# Substitutions in a minibinder against a Pricia VRR-NUC domain-containing protein

The target was a VRR-NUC domain-containing protein from Pricia sp.

Target sequence: MKEENAHKAICKYIKFTYPDVIFTSDGSGLRLTKGLAAKFAFLKSGRGIPDLLIFEPNKTYKGLFLEVKKADEKIFKKDGTLYADEHLQEQASILDRLQHKGYAAYFCIGSMQGILFIDQYMRNEL

Starting binder: KKKKKKKKKKLKKYYKINIKLLFTLIKLSKKVVKKEGKGSSRAQILKEVIEELIKEIKILQKKLQ

In silico complex, binder last:
Amino acid sequence: MKEENAHKAICKYIKFTYPDVIFTSDGSGLRLTKGLAAKFAFLKSGRGIPDLLIFEPNKTYKGLFLEVKKADEKIFKKDGTLYADEHLQEQASILDRLQHKGYAAYFCIGSMQGILFIDQYMRNEL
Amino acid sequence: KKKKKKKKKKLKKYYKINIKLLFTLIKLSKKVVKKEGKGSSRAQILKEVIEELIKEIKILQKKLQ
Repeated sequence: MKEENAHKAICKYIKFTYPDVIFTSDGSGLRLTKGLAAKFAFLKSGRGIPDLLIFEPNKTYKGLFLEVKKADEKIFKKDGTLYADEHLQEQASILDRLQHKGYAAYFCIGSMQGILFIDQYMRNEL
Repeated sequence: KKKKKKKKKKLKKYYKINIKLLFTLIKLSKKVVKKEGKGSSRAQILKEVIEELIKEIKILQKKLQ
């Protein structure tokens, strides 16, 4: 499975189901020239910014941010804690900071989990 | 052994939720094709979402075997 395919499917679902919802995607997964990659690094607050940024408020939260993982990816150890991988920890740190600022912010493993999060969020069940 | 049984029960429940969503989207896709035609952008969007969900459901089926 590819992470990009899950990300695309979630975006297509939003466009179809919630056409008035404003969202964007982080460009970190794009193949960039060395100069363009350096430019994007200066234009971001740091590493680990979520893949999908949804600017629709609900009853509880100011917006919804999702870090998309491919459906067969393992990010949690047997005890339920996150693997110690540096990049994964950076992503988790950003998600936590977003939550403290009043955003819903989660890892989502596969397109199905992302779609379910979005539906729950839009129904004010998150 | 109890721990594994409880984990598999949760996974099976998640699988059923996924199947429900998939069938909901398939039904919606058929309505869109009938109303707007197979080649419409909305029909194509739904087809692509459905194709990805089918791949994910196959992965989940393997975990349940």

Nothing was assayed; all structures and effects on binding were model predictions.

## Trial 1: L25F and E48V

Binder L25, on helix 1, rested against target Y13, and E48, on helix 2, formed a salt bridge with target K12. The predicted outcome for engagement of the target was a large loss, so the starting binder remained the working design. The variant could not be placed reliably. Crowding at Y13, loss of the charge pair, or both may have been responsible.

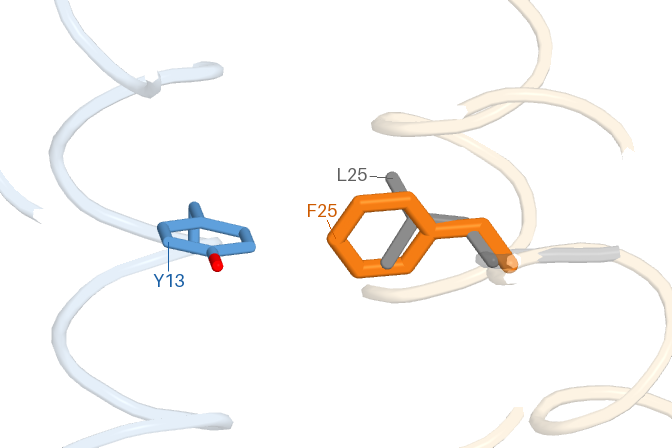
L25F near target Y13, overlaid on the earlier pose, with the old side chain gray, the new one orange and the target blue. These views use one predicted model apiece and draw its polar contacts as dashes; a bond that most other predictions lack is treated as absent in the text.

## Trial 2: L46F and E48W

On binder helix 2, L46 touched target F16 and E48 paired with target K12. The variant was expected to bind far less tightly than the working design and was dropped. Its position was uncertain. The two larger rings may not have fitted, and tryptophan could not replace the negative charge.

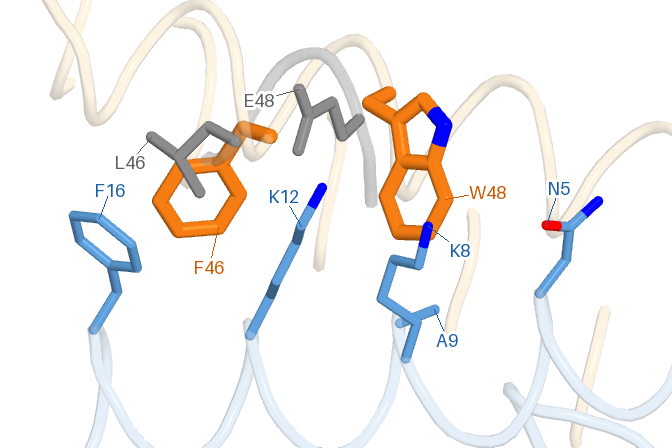
L46F and E48W with target N5, K8, A9, K12 and F16.

## Trial 3: L53F and K55R

Further along helix 2, binder L53 sat against target S111, M112 and I115, while K55 touched target M1. Placed in the working design, the pair shifted predicted binding very unfavorably and was discarded. No dependable complex emerged. Since arginine preserved the charge, phenylalanine's bulk seemed the likelier cause, though neither was tried alone.

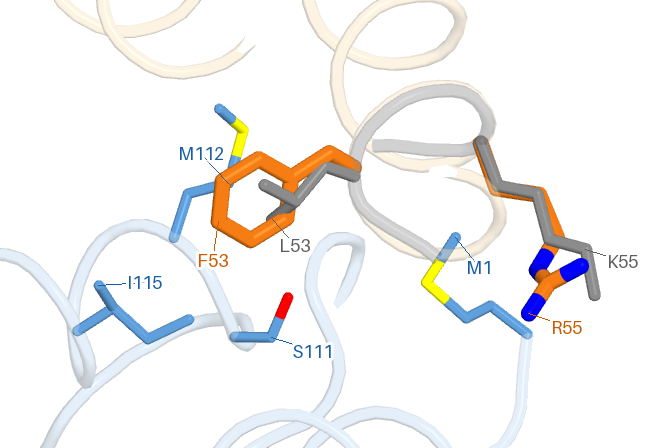
L53F and K55R with target M1, S111, M112 and I115.

## Trial 4: V49I

Binder V49, on helix 2, lay against target K12. In the V49I variant, modelled recognition of the target was about equal to that of the working design, which kept valine. Isoleucine held K12 and reached target Y13, but binder V32 lost contact with target F16. The gain and loss may have cancelled.

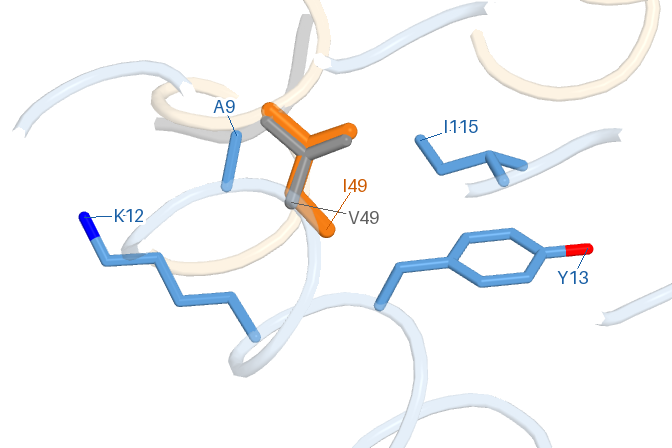
V49I with target A9, K12, Y13 and I115.

## Trial 5: E48D and E56K

Binder E48 paired with target K12. E56, also on helix 2, nestled against target A71, G110 and S111, hydrogen bonding to the S111 side chain and the backbone of S111 and M112. The double substitution was computed to reduce affinity sharply and was not kept. The binding mode was unresolved. Lysine cannot accept hydrogen bonds as a carboxylate does, and the shorter aspartate may have reached K12 poorly.

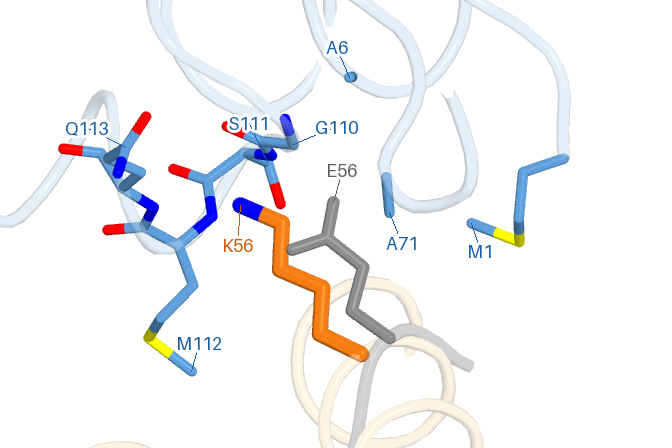
E56K overlaid on the earlier pose, with target M1, A6, A71 and G110 through Q113.

## Trial 6: I17T and L46N

Binder I17, on helix 1, met target L116, and L46 met target F16. The modelled outcome for target engagement was a large loss, and the working design stood. No trustworthy placement was found. Both substitutions put polar groups against nonpolar partners, which probably weakened hydrophobic packing.

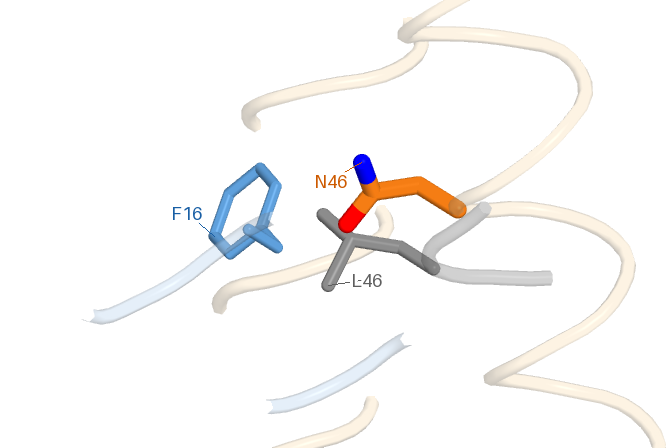
L46N overlaid on the earlier pose, beside target F16.

## Trial 7: Y14M and L53I

Binder Y14, on helix 1, only grazed target M112, Q113 and L116, whereas L53 lay against target S111, M112 and I115. This variant was predicted to bind much less tightly than the working design and was set aside. Its contacts could not be assigned. Isoleucine branches nearer the backbone than leucine, so shape may have mattered at 53, but removing the tyrosine could also have contributed.

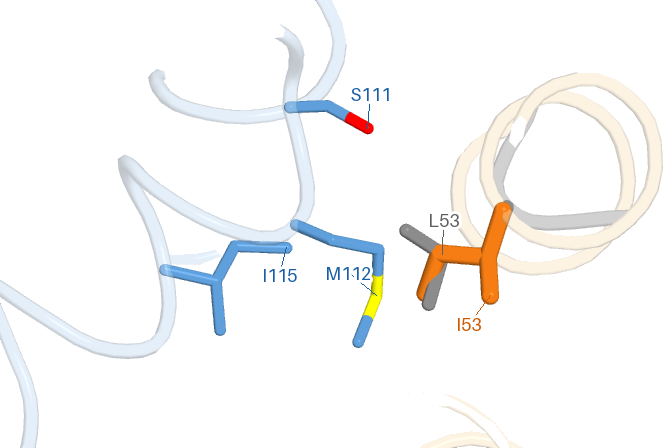
L53I with target S111, M112 and I115.

## Trial 8: L28Q

Binder L28, on helix 1, leaned on target F16. In the working design, L28Q shifted predicted binding favorably, and it was carried forward. Glutamine still touched F16, so the contacts did not explain the gain. Possibly its methylene groups covered the ring while its amide suited a partly exposed position.

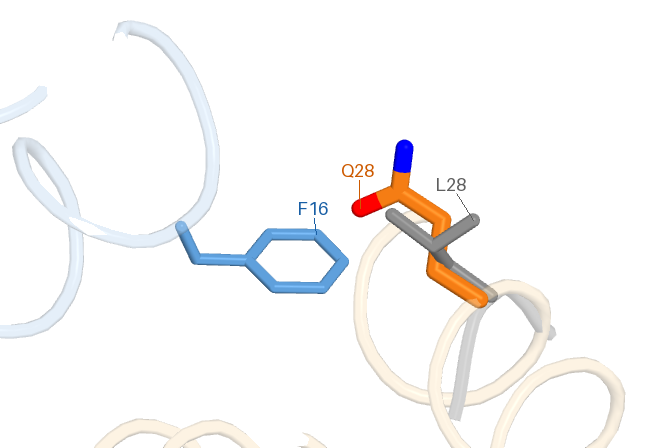
L28Q beside target F16.

## Trial 9: I17G and E56A

Binder I17 touched target L116, and E56 hydrogen bonded to target S111 and M112. Computed recognition was far poorer than in the working design, which was retained. The variant had no well-defined pose. Alanine could not supply glutamate's hydrogen bonds, while glycine removed a nonpolar side chain and may have loosened helix 1.

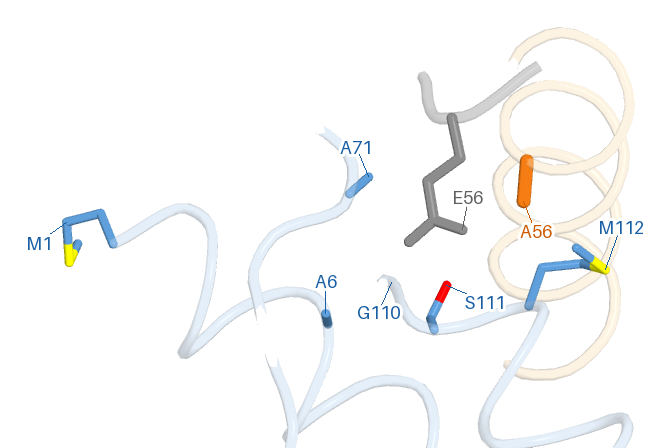
E56A with target M1, A6, A71, G110, S111 and M112.

## Trial 10: L21V and F23N

On helix 1, binder L21 contacted target M112 and I115, while F23 had no consistent partner on the target. The change was predicted to be strongly affinity-reducing and was rejected. The complex was poorly defined. Valine may have been too short for the hydrophobic patch, and asparagine, a weak helix former, may have unsettled the binder itself.

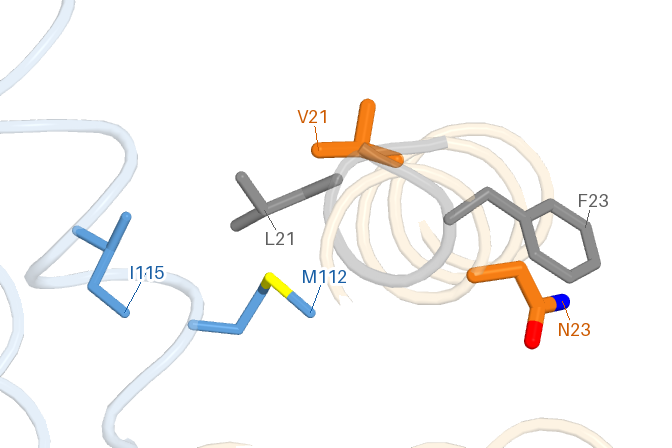
L21V and F23N overlaid on the earlier pose, with target M112 and I115.

## Trial 11: Y14I and L25Q

In the working design, binder Y14 now hydrogen bonded to the backbone of target Q113, and L25 touched target Y13. The predicted result for engagement was a large loss, and neither substitution was kept. The variant's placement was doubtful. Isoleucine lacked the tyrosine hydroxyl, and glutamine was probably a poorer partner for the target's ring; either could have mattered.

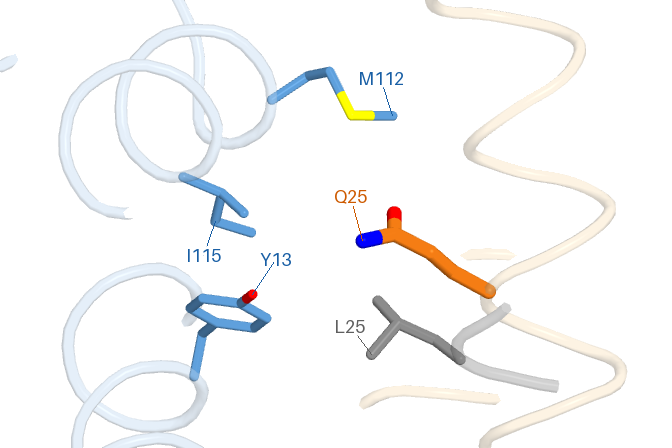
L25Q overlaid on the earlier pose, with target Y13, M112 and I115.

## Trial 12: E48A and E56N

Binder E48 formed its salt bridge with target K12, and E56 bonded to target S111 and M112. The variant was expected to bind far more weakly than the working design and went no further. No reliable arrangement emerged. Both carboxylates were gone, and a shorter, neutral asparagine probably could not reproduce the bonds at 56.

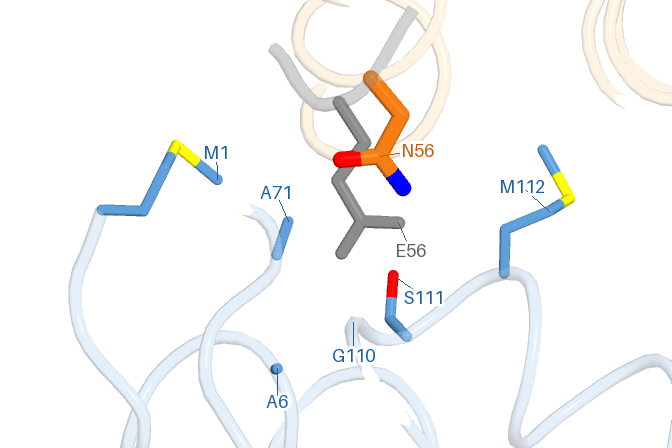
E56N overlaid on the earlier pose, with target M1, A6, A71, G110, S111 and M112.

## Trial 13: T24R

Binder T24, on helix 1, made no lasting contact with the target. Placed in the working design, T24R left predicted binding about where it was and was not adopted. Arginine formed a hydrogen bond to target Y13 and a salt bridge with target D119. The cost of ordering and desolvating a long side chain may have offset them.

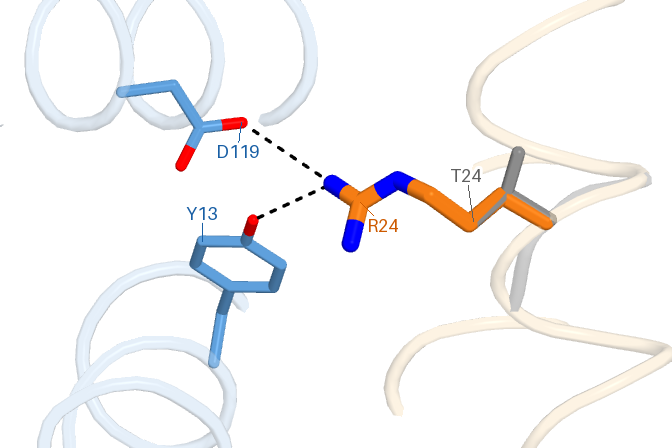
T24R with target Y13 and D119.

## Trial 14: E56G

Binder E56 lay against target A71, G110 and S111 and bonded to the backbone of S111 and M112, at the start of a target helix. In the E56G variant, modelled recognition was far poorer than in the working design, so glutamate stayed. This substitution alone left the binder without a credible pose. The carboxylate probably capped exposed backbone NH groups, consistent with the losses in every variant that replaced it, although glycine may also have weakened helix 2.

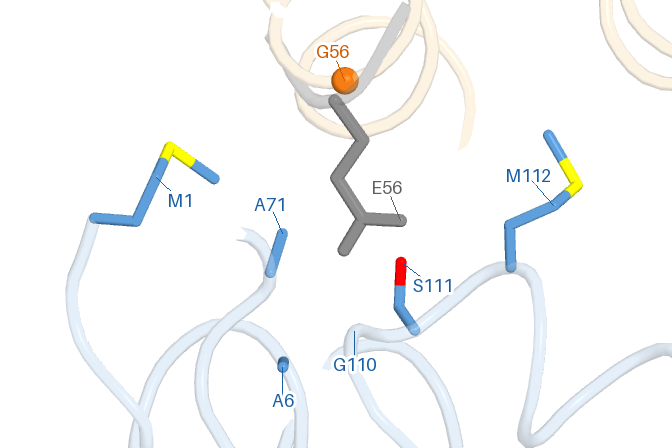
E56G overlaid on the earlier pose, with target M1, A6, A71, G110, S111 and M112.

## Trial 15: K34A and I45D

Binder K34, on helix 1, had no persistent target contact, and I45, on helix 2, rested against target K12. The pair was computed to enhance affinity, and both joined L28Q in the working design. D45 kept the K12 contact and added a salt bridge, binder V49 gained contact with target A9, and A34 remained unengaged. A second acid beside K12 was a plausible reason, but alanine may also have helped by stabilizing its helix.

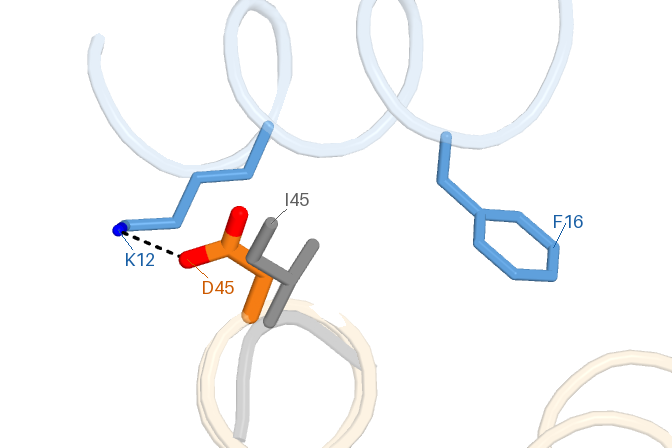
I45D with target K12 and F16.

## Trial 16: K3F and E52H

Binder K3, early in helix 1, only brushed target K78, while E52, on helix 2, sat against target N5, A6 and A9. The predicted outcome for engagement was a large loss, leaving the working design unchanged. F3 still just brushed K78. H52 kept glutamate's contacts, reached target M1 and hydrogen bonded to target S111, so the contacts did not explain the loss. Removing a negative charge near the target's lysine-rich first helix was one possibility.

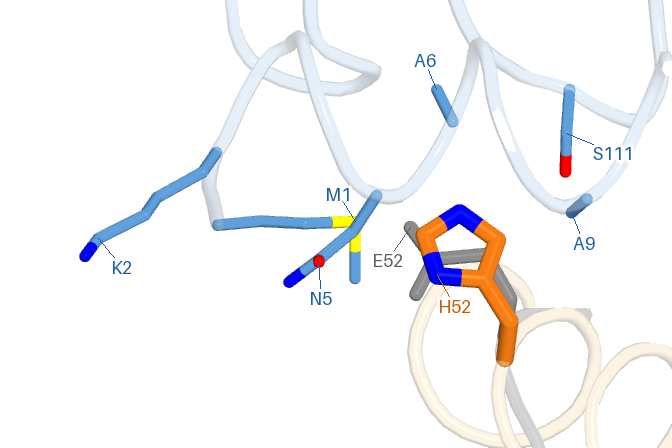
E52H with target M1, K2, N5, A6, A9 and S111.

## Trial 17: Y14L and Q28F

Binder Y14 bonded to the backbone of target Q113 and touched target L116, while Q28 lay against target F16. The variant was predicted to bind much less tightly than the working design and was dropped. L14 made no regular target contact, whereas F28 still met F16. Loss of tyrosine's reach and hydroxyl was a likely contributor, though the ring at 28 may also have fitted poorly.

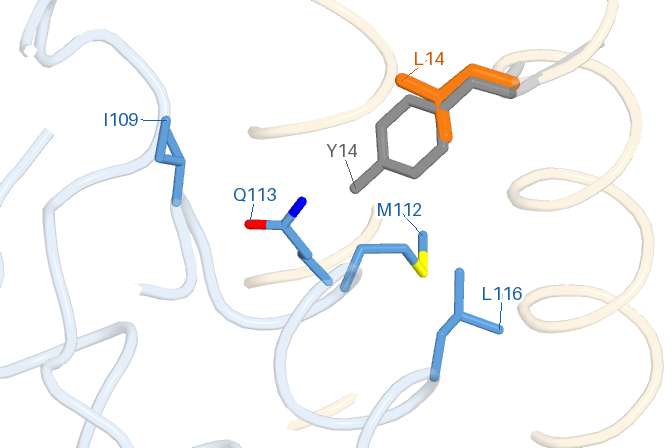
Y14L with target I109, M112, Q113 and L116.

## Trial 18: N18S and V49I

Binder N18, on helix 1, touched target M112, and V49 touched target A9 and K12. Together the substitutions shifted predicted binding favorably, and both entered the working design. S18 retained M112, I49 added target Y13 to valine's contacts, and binder Y14 settled against M112. V49I alone had made little difference in the starting binder, so the gain may have come from the smaller serine making room for Y14, from isoleucine in its new background, or from both.

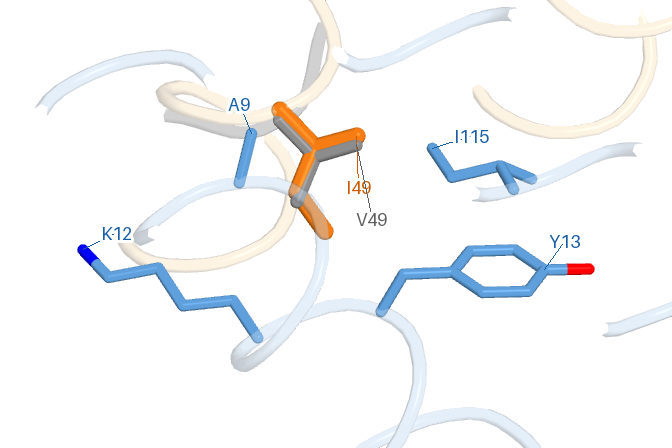
V49I with target A9, K12, Y13 and I115.

## The final design

The best design carried N18S, L28Q, K34A, I45D and V49I. Its predicted binding was far better than that of the starting binder, and its interface was modelled with confidence.

Final binder: KKKKKKKKKKLKKYYKISIKLLFTLIKQSKKVVAKEGKGSSRAQDLKEIIEELIKEIKILQKKLQ

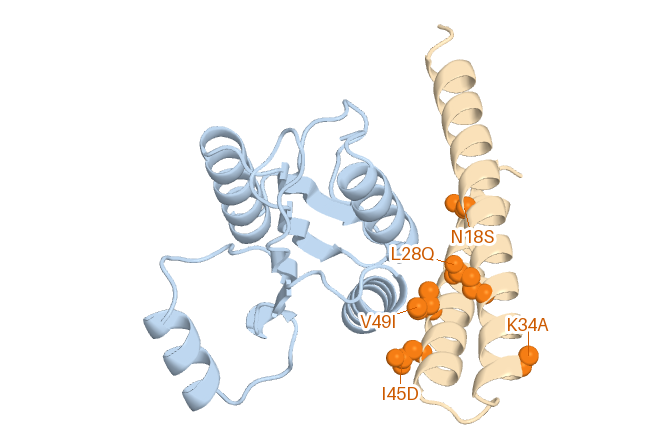
The final complex, with the target pale blue, the binder pale orange and side chains that differ from the start as orange spheres.

## What this target wants from a binder

The predictions favored acidic side chains at two sites. The clearest was binder E56, hydrogen bonding to target S111 and M112: every variant that replaced it fared far worse, including a single substitution. The other was target K12, paired with binder D45 and E48, although those positions were only changed alongside others. Keeping binder E52 near target N5 and A9 was favored with the same caveat.

Elsewhere, the favored designs used medium-sized aliphatic residues. Binder I17, L21, L53 and I57 covered the target's M112, I115 and L116 patch, L25 and I49 met target Y13, and V32 and L46 met target F16 alongside Q28 and R42. Glutamine was preferred to leucine at 28. The best design also kept tyrosine at 14, within reach of the target Q113 backbone, with a small serine nearby at 18.

The predictions argued against removing the interface acids and, on the evidence of paired substitutions, against making positions 17, 21, 25, 46 or 53 aromatic, smaller or polar where those changes were tried. Extra contacts alone were a poor guide, since the variants carrying R24 and H52 both gained them without improving predicted binding.